Mutating a nanobody against a PqqD family peptide chaperone

The starting design is a 113-residue nanobody with no well-defined position on its target, an HPr-rel-A system PqqD family peptide chaperone from Burkholderiales. All structures and binding effects described here are predicted, not measured.

Target sequence: MRWRSAPDDEFLWAEWDREFVVFHRPSGQTHFVNAASAALLREILLEPMDALDASRALAAQSPDATDPDADFARYVFGLLVRFEELGLVVRVSP

Starting nanobody: EVQLVESGGGVVQPGGSLRLSCVASRIIFSIKWMAWYRQTPGNQRDWLATIGPRGSTVYADSVKGRFTVSRDNAKNTVYLQMNSLRPEDTALYYCRDSSSSYWGQGTLVTVSS

The predicted pose of the binder on its target:
Amino acid sequence: MRWRSAPDDEFLWAEWDREFVVFHRPSGQTHFVNAASAALLREILLEPMDALDASRALAAQSPDATDPDADFARYVFGLLVRFEELGLVVRVSP
Amino acid sequence: EVQLVESGGGVVQPGGSLRLSCVASRIIFSIKWMAWYRQTPGNQRDWLATIGPRGSTVYADSVKGRFTVSRDNAKNTVYLQMNSLRPEDTALYYCRDSSSSYWGQGTLVTVSS
């Protein structure tokens, strides 16, 4: 399964220190997301990726760039499923 | 059709160095996340390193400190600099862009005394 972010013009972002707020125009909903979620939505998923590739890309942006383990990949998979339910990412067929 | 062509493999002694290249065609190269993998006979492909469009990198623990991934967007090329090579690094090496499910032919690296 592969996902990409919804079109950029559907989002309005605000940020404070380590916290992010995103307004999703089509749904009218506001979401509070952490830095990892913001990186996924704003940078990493500009092109389709599966959860494993997304987890590696996210790890690459960490100051302590560590090899992601299976637990981290499962965590990222859960985020992608949740974001799809909220309309923030879309599933991309091959 | 996206094509990824790996090169630079060869035979090298333990402790030696090699630089692999991966030339991509027919992609929007400047936005792609690129990765290196390797495979030994009878085993799954092992992920080695990933590099983002702006140069962020992450490495598998087995190669961290010895391998360096880099990119040249003007040449649509990703490199893998391999130093301090060990016999267990002997494998067929592949590159892949994150949006593709295709694998090229790879380039063979043999580390032997």

Residues are numbered sequentially along each chain, not by an antibody scheme. Each variant is made from and compared with the template, the best design so far.

1. Q: What does Trp33→Ile, in the binder's CDR1 loop, do? A: It is predicted to weaken binding. A broad aromatic ring gives way to a smaller branched chain, but neither design settles on the target, so no contact can explain the result.

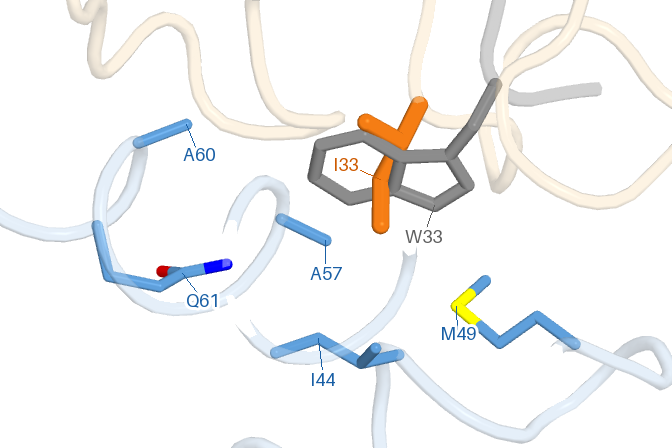
Trp33→Ile near target Ile44, Met49, Ala57 and Gln61, with the old side chain gray, the new one orange and target residues blue. Here and below, any dashes link polar atoms that lie close in one sampled model; some don't hold up in repeat predictions, and the text doesn't count them.

2. Q: How do Thr57→Leu in CDR2 and Arg96→Asn in CDR3 fare together? A: The pair is computed to be unfavorable. The binder loses a hydroxyl and a positive charge, and its placement stays uncertain.

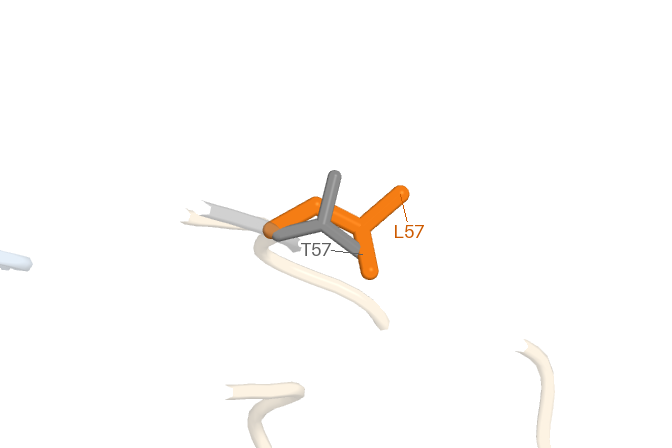
Thr57→Leu, with the old binder laid onto the new pose and no target residue close enough to draw.

3. Q: What about Gly52→Leu in CDR2 with Ser98→Val in CDR3? A: This variant is predicted to be deleterious. Both mutations add hydrophobic bulk, yet no reliable interface appears, and their effects cannot be separated.

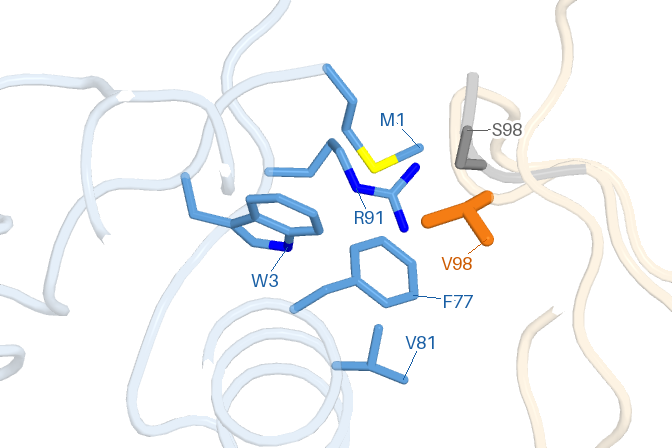
Ser98→Val near target Met1, Trp3, Phe77 and Val81, with the old binder laid onto the new pose.

4. Q: What happens when Trp33→Ile is paired with Ser56→Tyr in CDR2? A: Binding is predicted to weaken. One loop loses an aromatic ring and another gains one, with no dependable binding geometry to interpret.

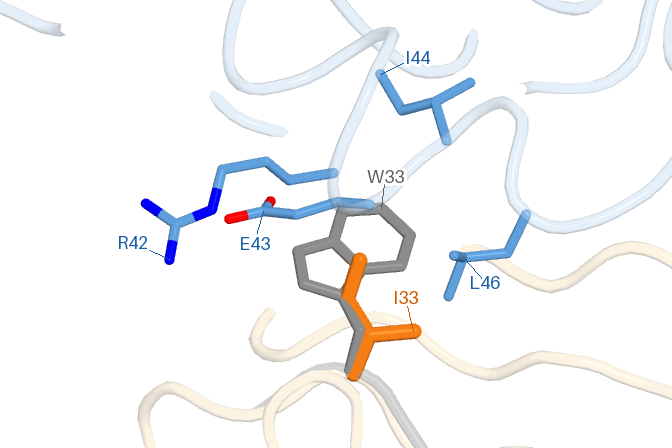
Trp33→Ile near target Arg42, Glu43, Ile44 and Leu46, with the old binder laid onto the new pose.

5. Q: And two glutamines, Trp33→Gln in CDR1 and Ser101→Gln in CDR3? A: They are computed to be unfavorable together. Glutamine offers hydrogen bonds, but the binder still finds no definite site. The starting design remains the template.

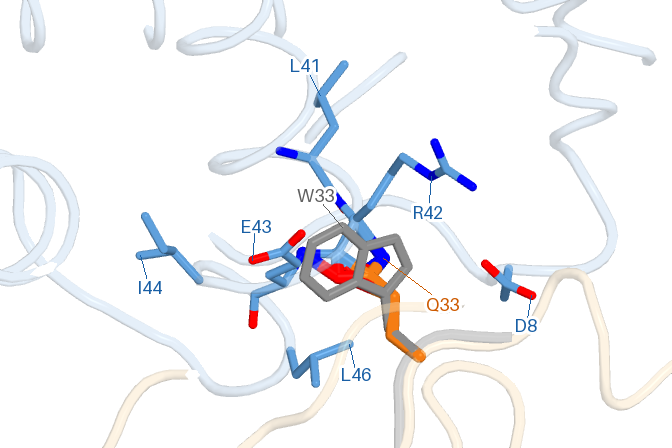
Trp33→Gln near target Asp8, Leu41, Arg42, Glu43 and Ile44, with the old binder laid onto the new pose.

6. Q: What comes of Ser98→Val with Ser101→Thr, both in CDR3? A: The pair is predicted to strengthen binding greatly, and becomes the template. The binder now takes a definite position, with Val98 against target Met49 and Asp53, while Thr101 makes no lasting contact. Valine's hydrophobic branch plausibly suits the methionine. Still, neither mutation is tested alone, and Val98 also appears in variant 3, so the credit stays with the pair.

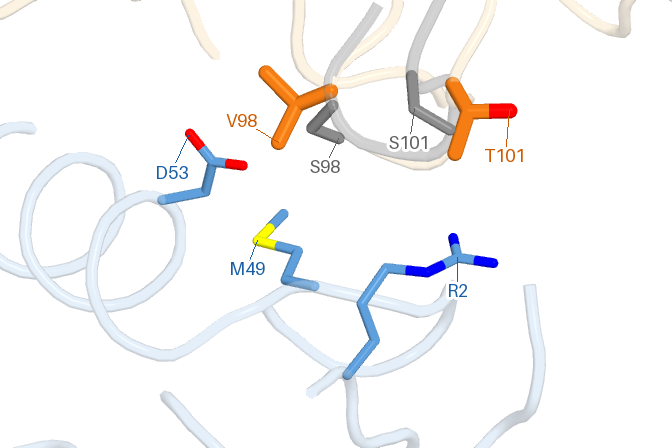
Ser98→Val and Ser101→Thr with target Arg2, Met49 and Asp53.

7. Q: What does Val98→Trp do in CDR3? A: It is predicted to be strongly deleterious. The template's valine rests on target Met49 and Asp53, whereas with tryptophan the whole interface becomes uncertain. The large ring probably does not fit the space that valine fills.

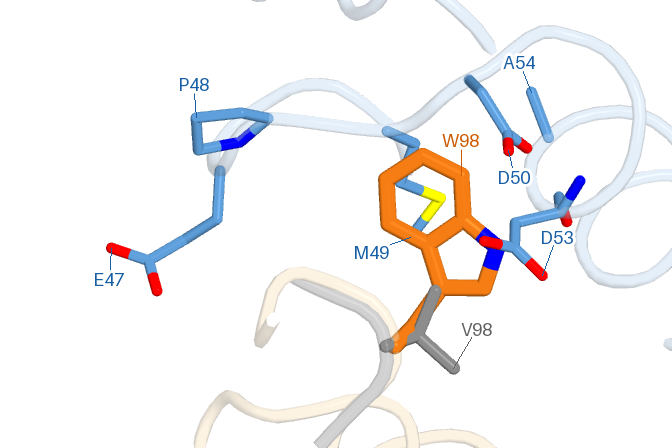
Val98→Trp near target Glu47, Pro48, Met49 and Asp53, with the variant laid onto the earlier design's pose.

8. Q: How do Arg96→Tyr and Ser99→Thr, both in CDR3, compare with the template? A: They are predicted to weaken binding. Arg96 forms a salt bridge with target Asp53, which the uncharged tyrosine only grazes. Thr99 keeps serine's hydrogen bonds to target Arg2 and Glu47, and shifts its packing from Glu47 and Pro48 to Glu47 and Met49. Binder framework Tyr37 gains a hydrogen bond to target Arg56. The lost salt bridge is a likely cost, though this pair cannot isolate it.

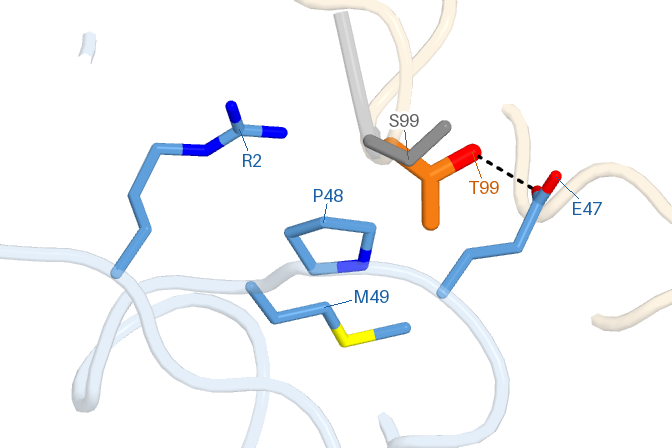
Ser99→Thr with target Arg2, Glu47, Pro48 and Met49.

9. Q: What follows from Ile31→Leu in CDR1 with Ser99→Pro in CDR3? A: The combination is computed to be highly unfavorable. Leu31 loses isoleucine's faint contact with target Glu47. Pro99 keeps the backbone hydrogen bond to target Arg2 and the packing on Glu47 and Pro48, but not the hydrogen bond to Glu47. Binder Val58 also leaves target Arg56. Proline has no hydrogen-bond donor and restricts the backbone, which may contribute.

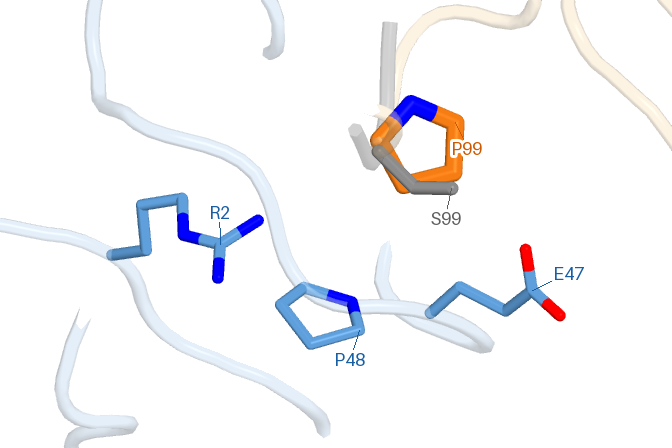
Ser99→Pro with target Arg2, Glu47 and Pro48.

10. Q: What is the effect of Ile31→Lys in CDR1? A: It is predicted to be beneficial, and is carried into the template. Isoleucine only brushes target Glu47 and lysine has no persistent partner, so direct contacts do not explain the gain. A positive charge may suit the acidic surroundings, or lysine may simply tolerate solvent better.

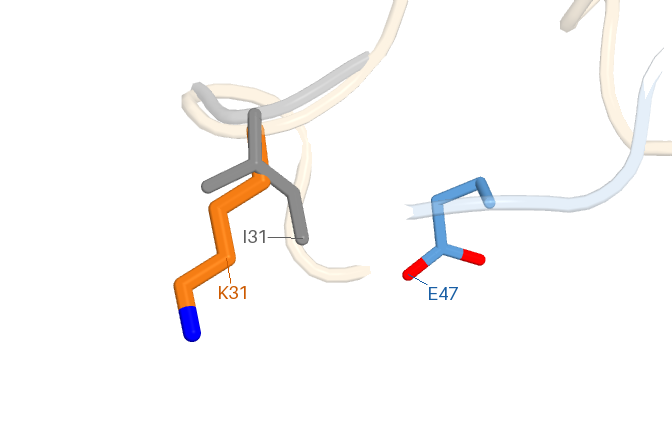
Ile31→Lys with target Glu47.

11. Q: How does Ser99→Phe in CDR3 fare? A: Predicted binding weakens sharply. In the template, Ser99 lies against target Glu47 and Pro48 while its backbone hydrogen-bonds to Arg2. With phenylalanine the binder has no reliable placement, suggesting too little room for a ring beside this target loop.

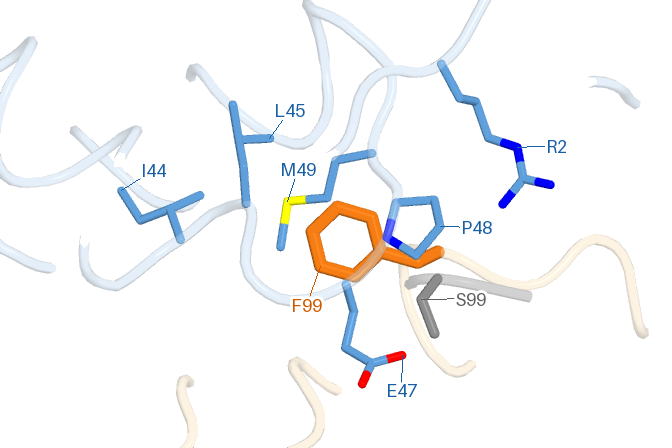
Ser99→Phe near target Arg2, Glu47, Pro48 and Met49, with the variant laid onto the earlier design's pose.

12. Q: What does Trp33→Ile do in the present template? A: It is computed to be strongly unfavorable. Tryptophan spans target Ile44, Met49, Ala57 and Gln61, while isoleucine reaches only Ile44 and Ala57. Binder framework Asp61 also loses its backbone hydrogen bond and packing with target Asp67. New packing appears, of binder Lys32 on target Glu47 and of binder Trp47 and Val58 on target Pro68, but evidently does not compensate. This largely hydrophobic patch seems to need the ring's breadth.

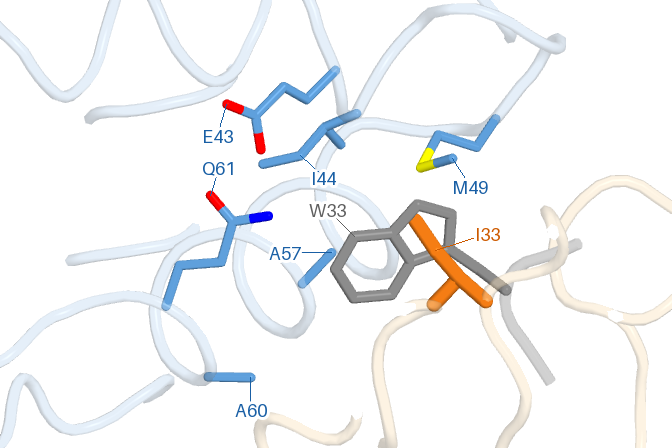
Trp33→Ile with target Ile44, Met49, Ala57 and Gln61.

13. Q: And if Trp33→Ile comes with Ser56→Ala in CDR2? A: This too is predicted to be highly deleterious. Ile33 again misses target Met49 and Gln61, and binder Asp61 stops packing against target Asp67. Ala56 sits on target Ala60 just as serine does. Given variant 12, losing the tryptophan is probably enough to account for the result.

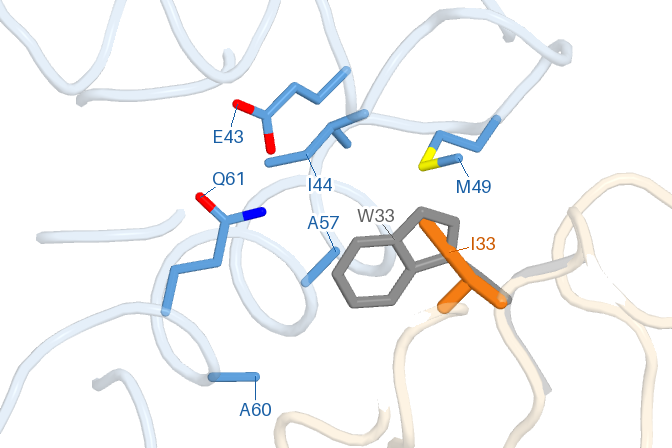
Trp33→Ile with target Glu43, Ile44, Met49, Ala57, Ala60 and Gln61.

14. Q: What happens with Thr50→Ser, which removes a methyl group in CDR2? A: Binding is predicted to weaken greatly. Both residues make only marginal contact with target Arg56, which explains little. Elsewhere, binder Val58 leaves target Ala59 and binder Asp61 loses its packing on target Asp67, while binder Lys32 and Trp33 gain packing on target Glu47 and Ala60, respectively. The methyl may help position neighboring binder residues.

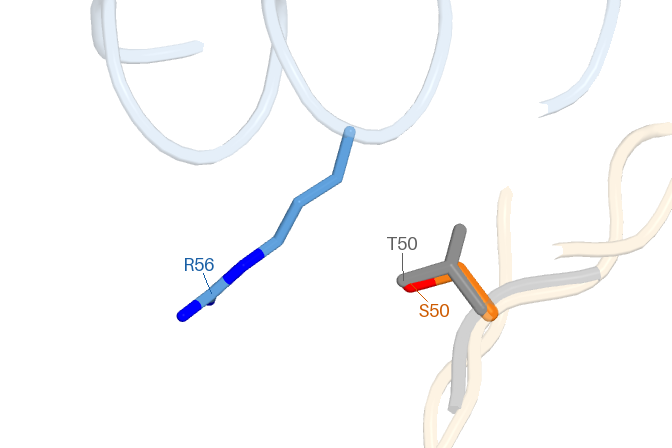
Thr50→Ser with target Arg56.

15. Q: What about Ser56→Arg in CDR2? A: It is predicted to be about neutral, and the template stays. Arginine rests on target Ala60 as serine does, without finding a charged partner. At target Glu47, binder Lys32 gains packing and Ser99 a hydrogen bond, but binder Asp97 brings a like charge close. Binder Val58 also loses target Ala59. These shifts may roughly cancel.

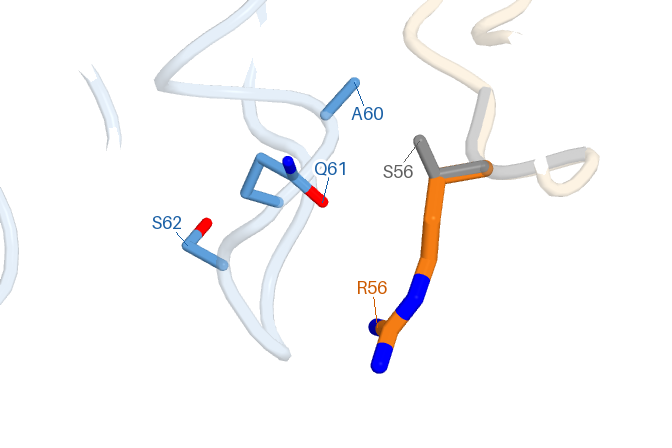
Ser56→Arg with target Ala60, Gln61 and Ser62.

16. Q: What does Ser99→Trp do in CDR3? A: The mutation is computed to be very unfavorable. Serine's fit against target Arg2, Glu47 and Pro48 gives way to an ill-defined complex. Together with phenylalanine, this suggests that the site cannot house a bulky aromatic group.

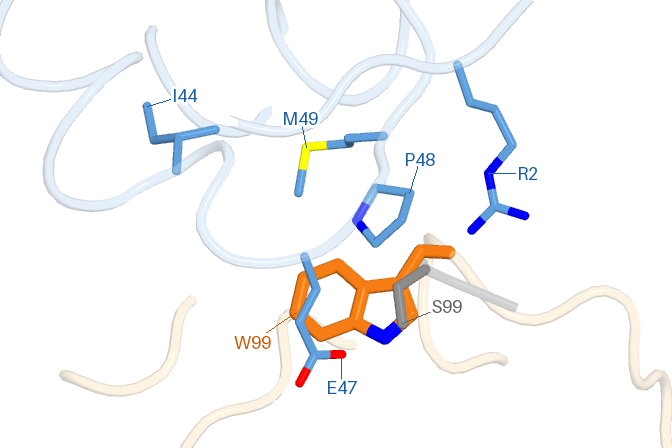
Ser99→Trp with target Arg2, Ile44, Glu47, Pro48 and Met49.

17. Q: How does Arg96→Ser in CDR3 turn out? A: It is predicted to weaken binding. The salt bridge to target Asp53 disappears, and the short, neutral serine makes no stable contact instead. This single mutation supports what variant 8 suggests, that arginine's reach and charge are useful here.

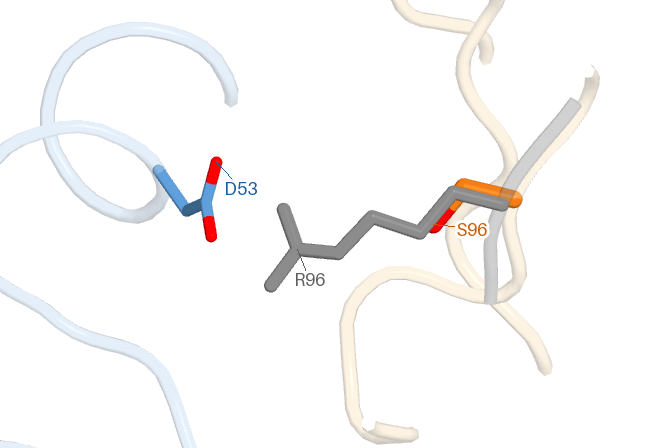
Arg96→Ser with target Asp53.

18. Q: What results from Val58→His in CDR2 with Thr101→Glu in CDR3? A: The pair is predicted to be strongly deleterious. Val58 packs against target Arg56, Ala59 and Ala60. Histidine loses Arg56, keeps the alanines, and extends along the target loop from Ala65 to Pro68, hydrogen-bonding to the backbone of Thr66. Glu101, like threonine, only skims target Arg2. Burying a polar ring or adding negative charge could each be costly, but the contacts do not settle it. A wider footprint need not be a better one.

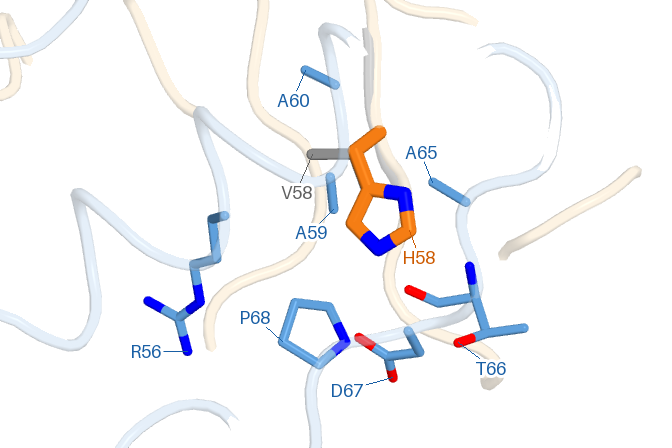
Val58→His with target Arg56, Ala59, Ala60 and the loop from Ala65 to Pro68.

19. Q: What do Arg54→Tyr and Ser56→Tyr do together in CDR2? A: They are computed to be highly unfavorable. Arg54's salt bridge with target Glu43 is lost, and Tyr54 finds no regular partner. Tyr56 keeps target Ala60 and adds Gln61, while binder Val58 loses target Ala59. The missing charge pair is a plausible cause, although neither mutation is tested alone.

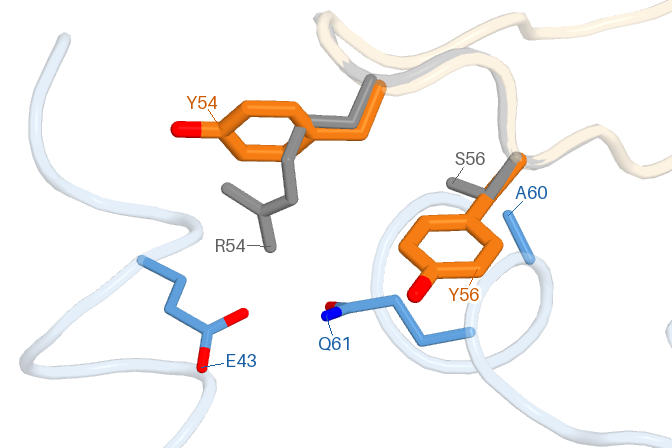
Arg54→Tyr and Ser56→Tyr with target Glu43, Ala60 and Gln61.

The best design overall is variant 10, carrying Ile31→Lys, Ser98→Val and Ser101→Thr. It is predicted to bind far more strongly than the starting design, through a confidently modelled interface.

Final nanobody: EVQLVESGGGVVQPGGSLRLSCVASRIIFSKKWMAWYRQTPGNQRDWLATIGPRGSTVYADSVKGRFTVSRDNAKNTVYLQMNSLRPEDTALYYCRDVSSTYWGQGTLVTVSS

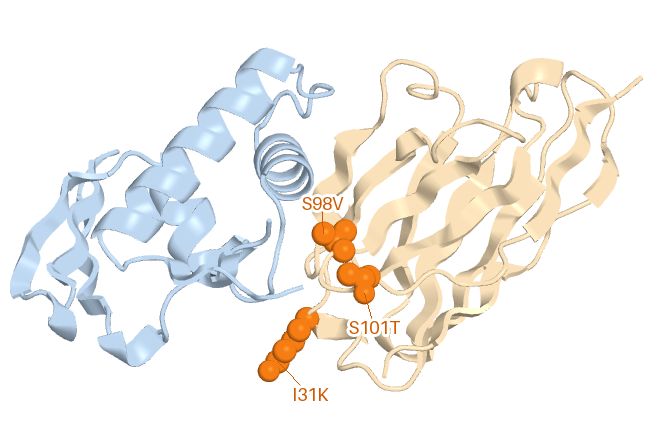
The whole final complex, with the target pale blue, the binder pale orange and side chains that differ from the start as orange spheres.

What, then, does this target want? The predictions favor a hydrophobic center, with the binder's broad Trp33 across target Ile44, Met49, Ala57 and Gln61 and its compact Val98 on target Met49 and Asp53. Around it they favor positive side chains facing the target's acidic ones: binder Arg96 with Asp53, Arg54 with Glu43, and Lys32, never itself mutated, with Glu47.

They also favor a small serine at binder position 99, beside target Arg2, Glu47 and Pro48, and lysine at 31 and threonine at 50, although these two make little direct contact. Binder Val58 and framework Trp47 lie against target Arg56, and framework Asp61 meets target Asp67 through a backbone hydrogen bond despite their like charges. Binder position 56 accepts serine or arginine.

The changes they disfavor are aromatic bulk at binder positions 98 and 99, smaller side chains at 33 and 50, and the loss of arginines that form salt bridges.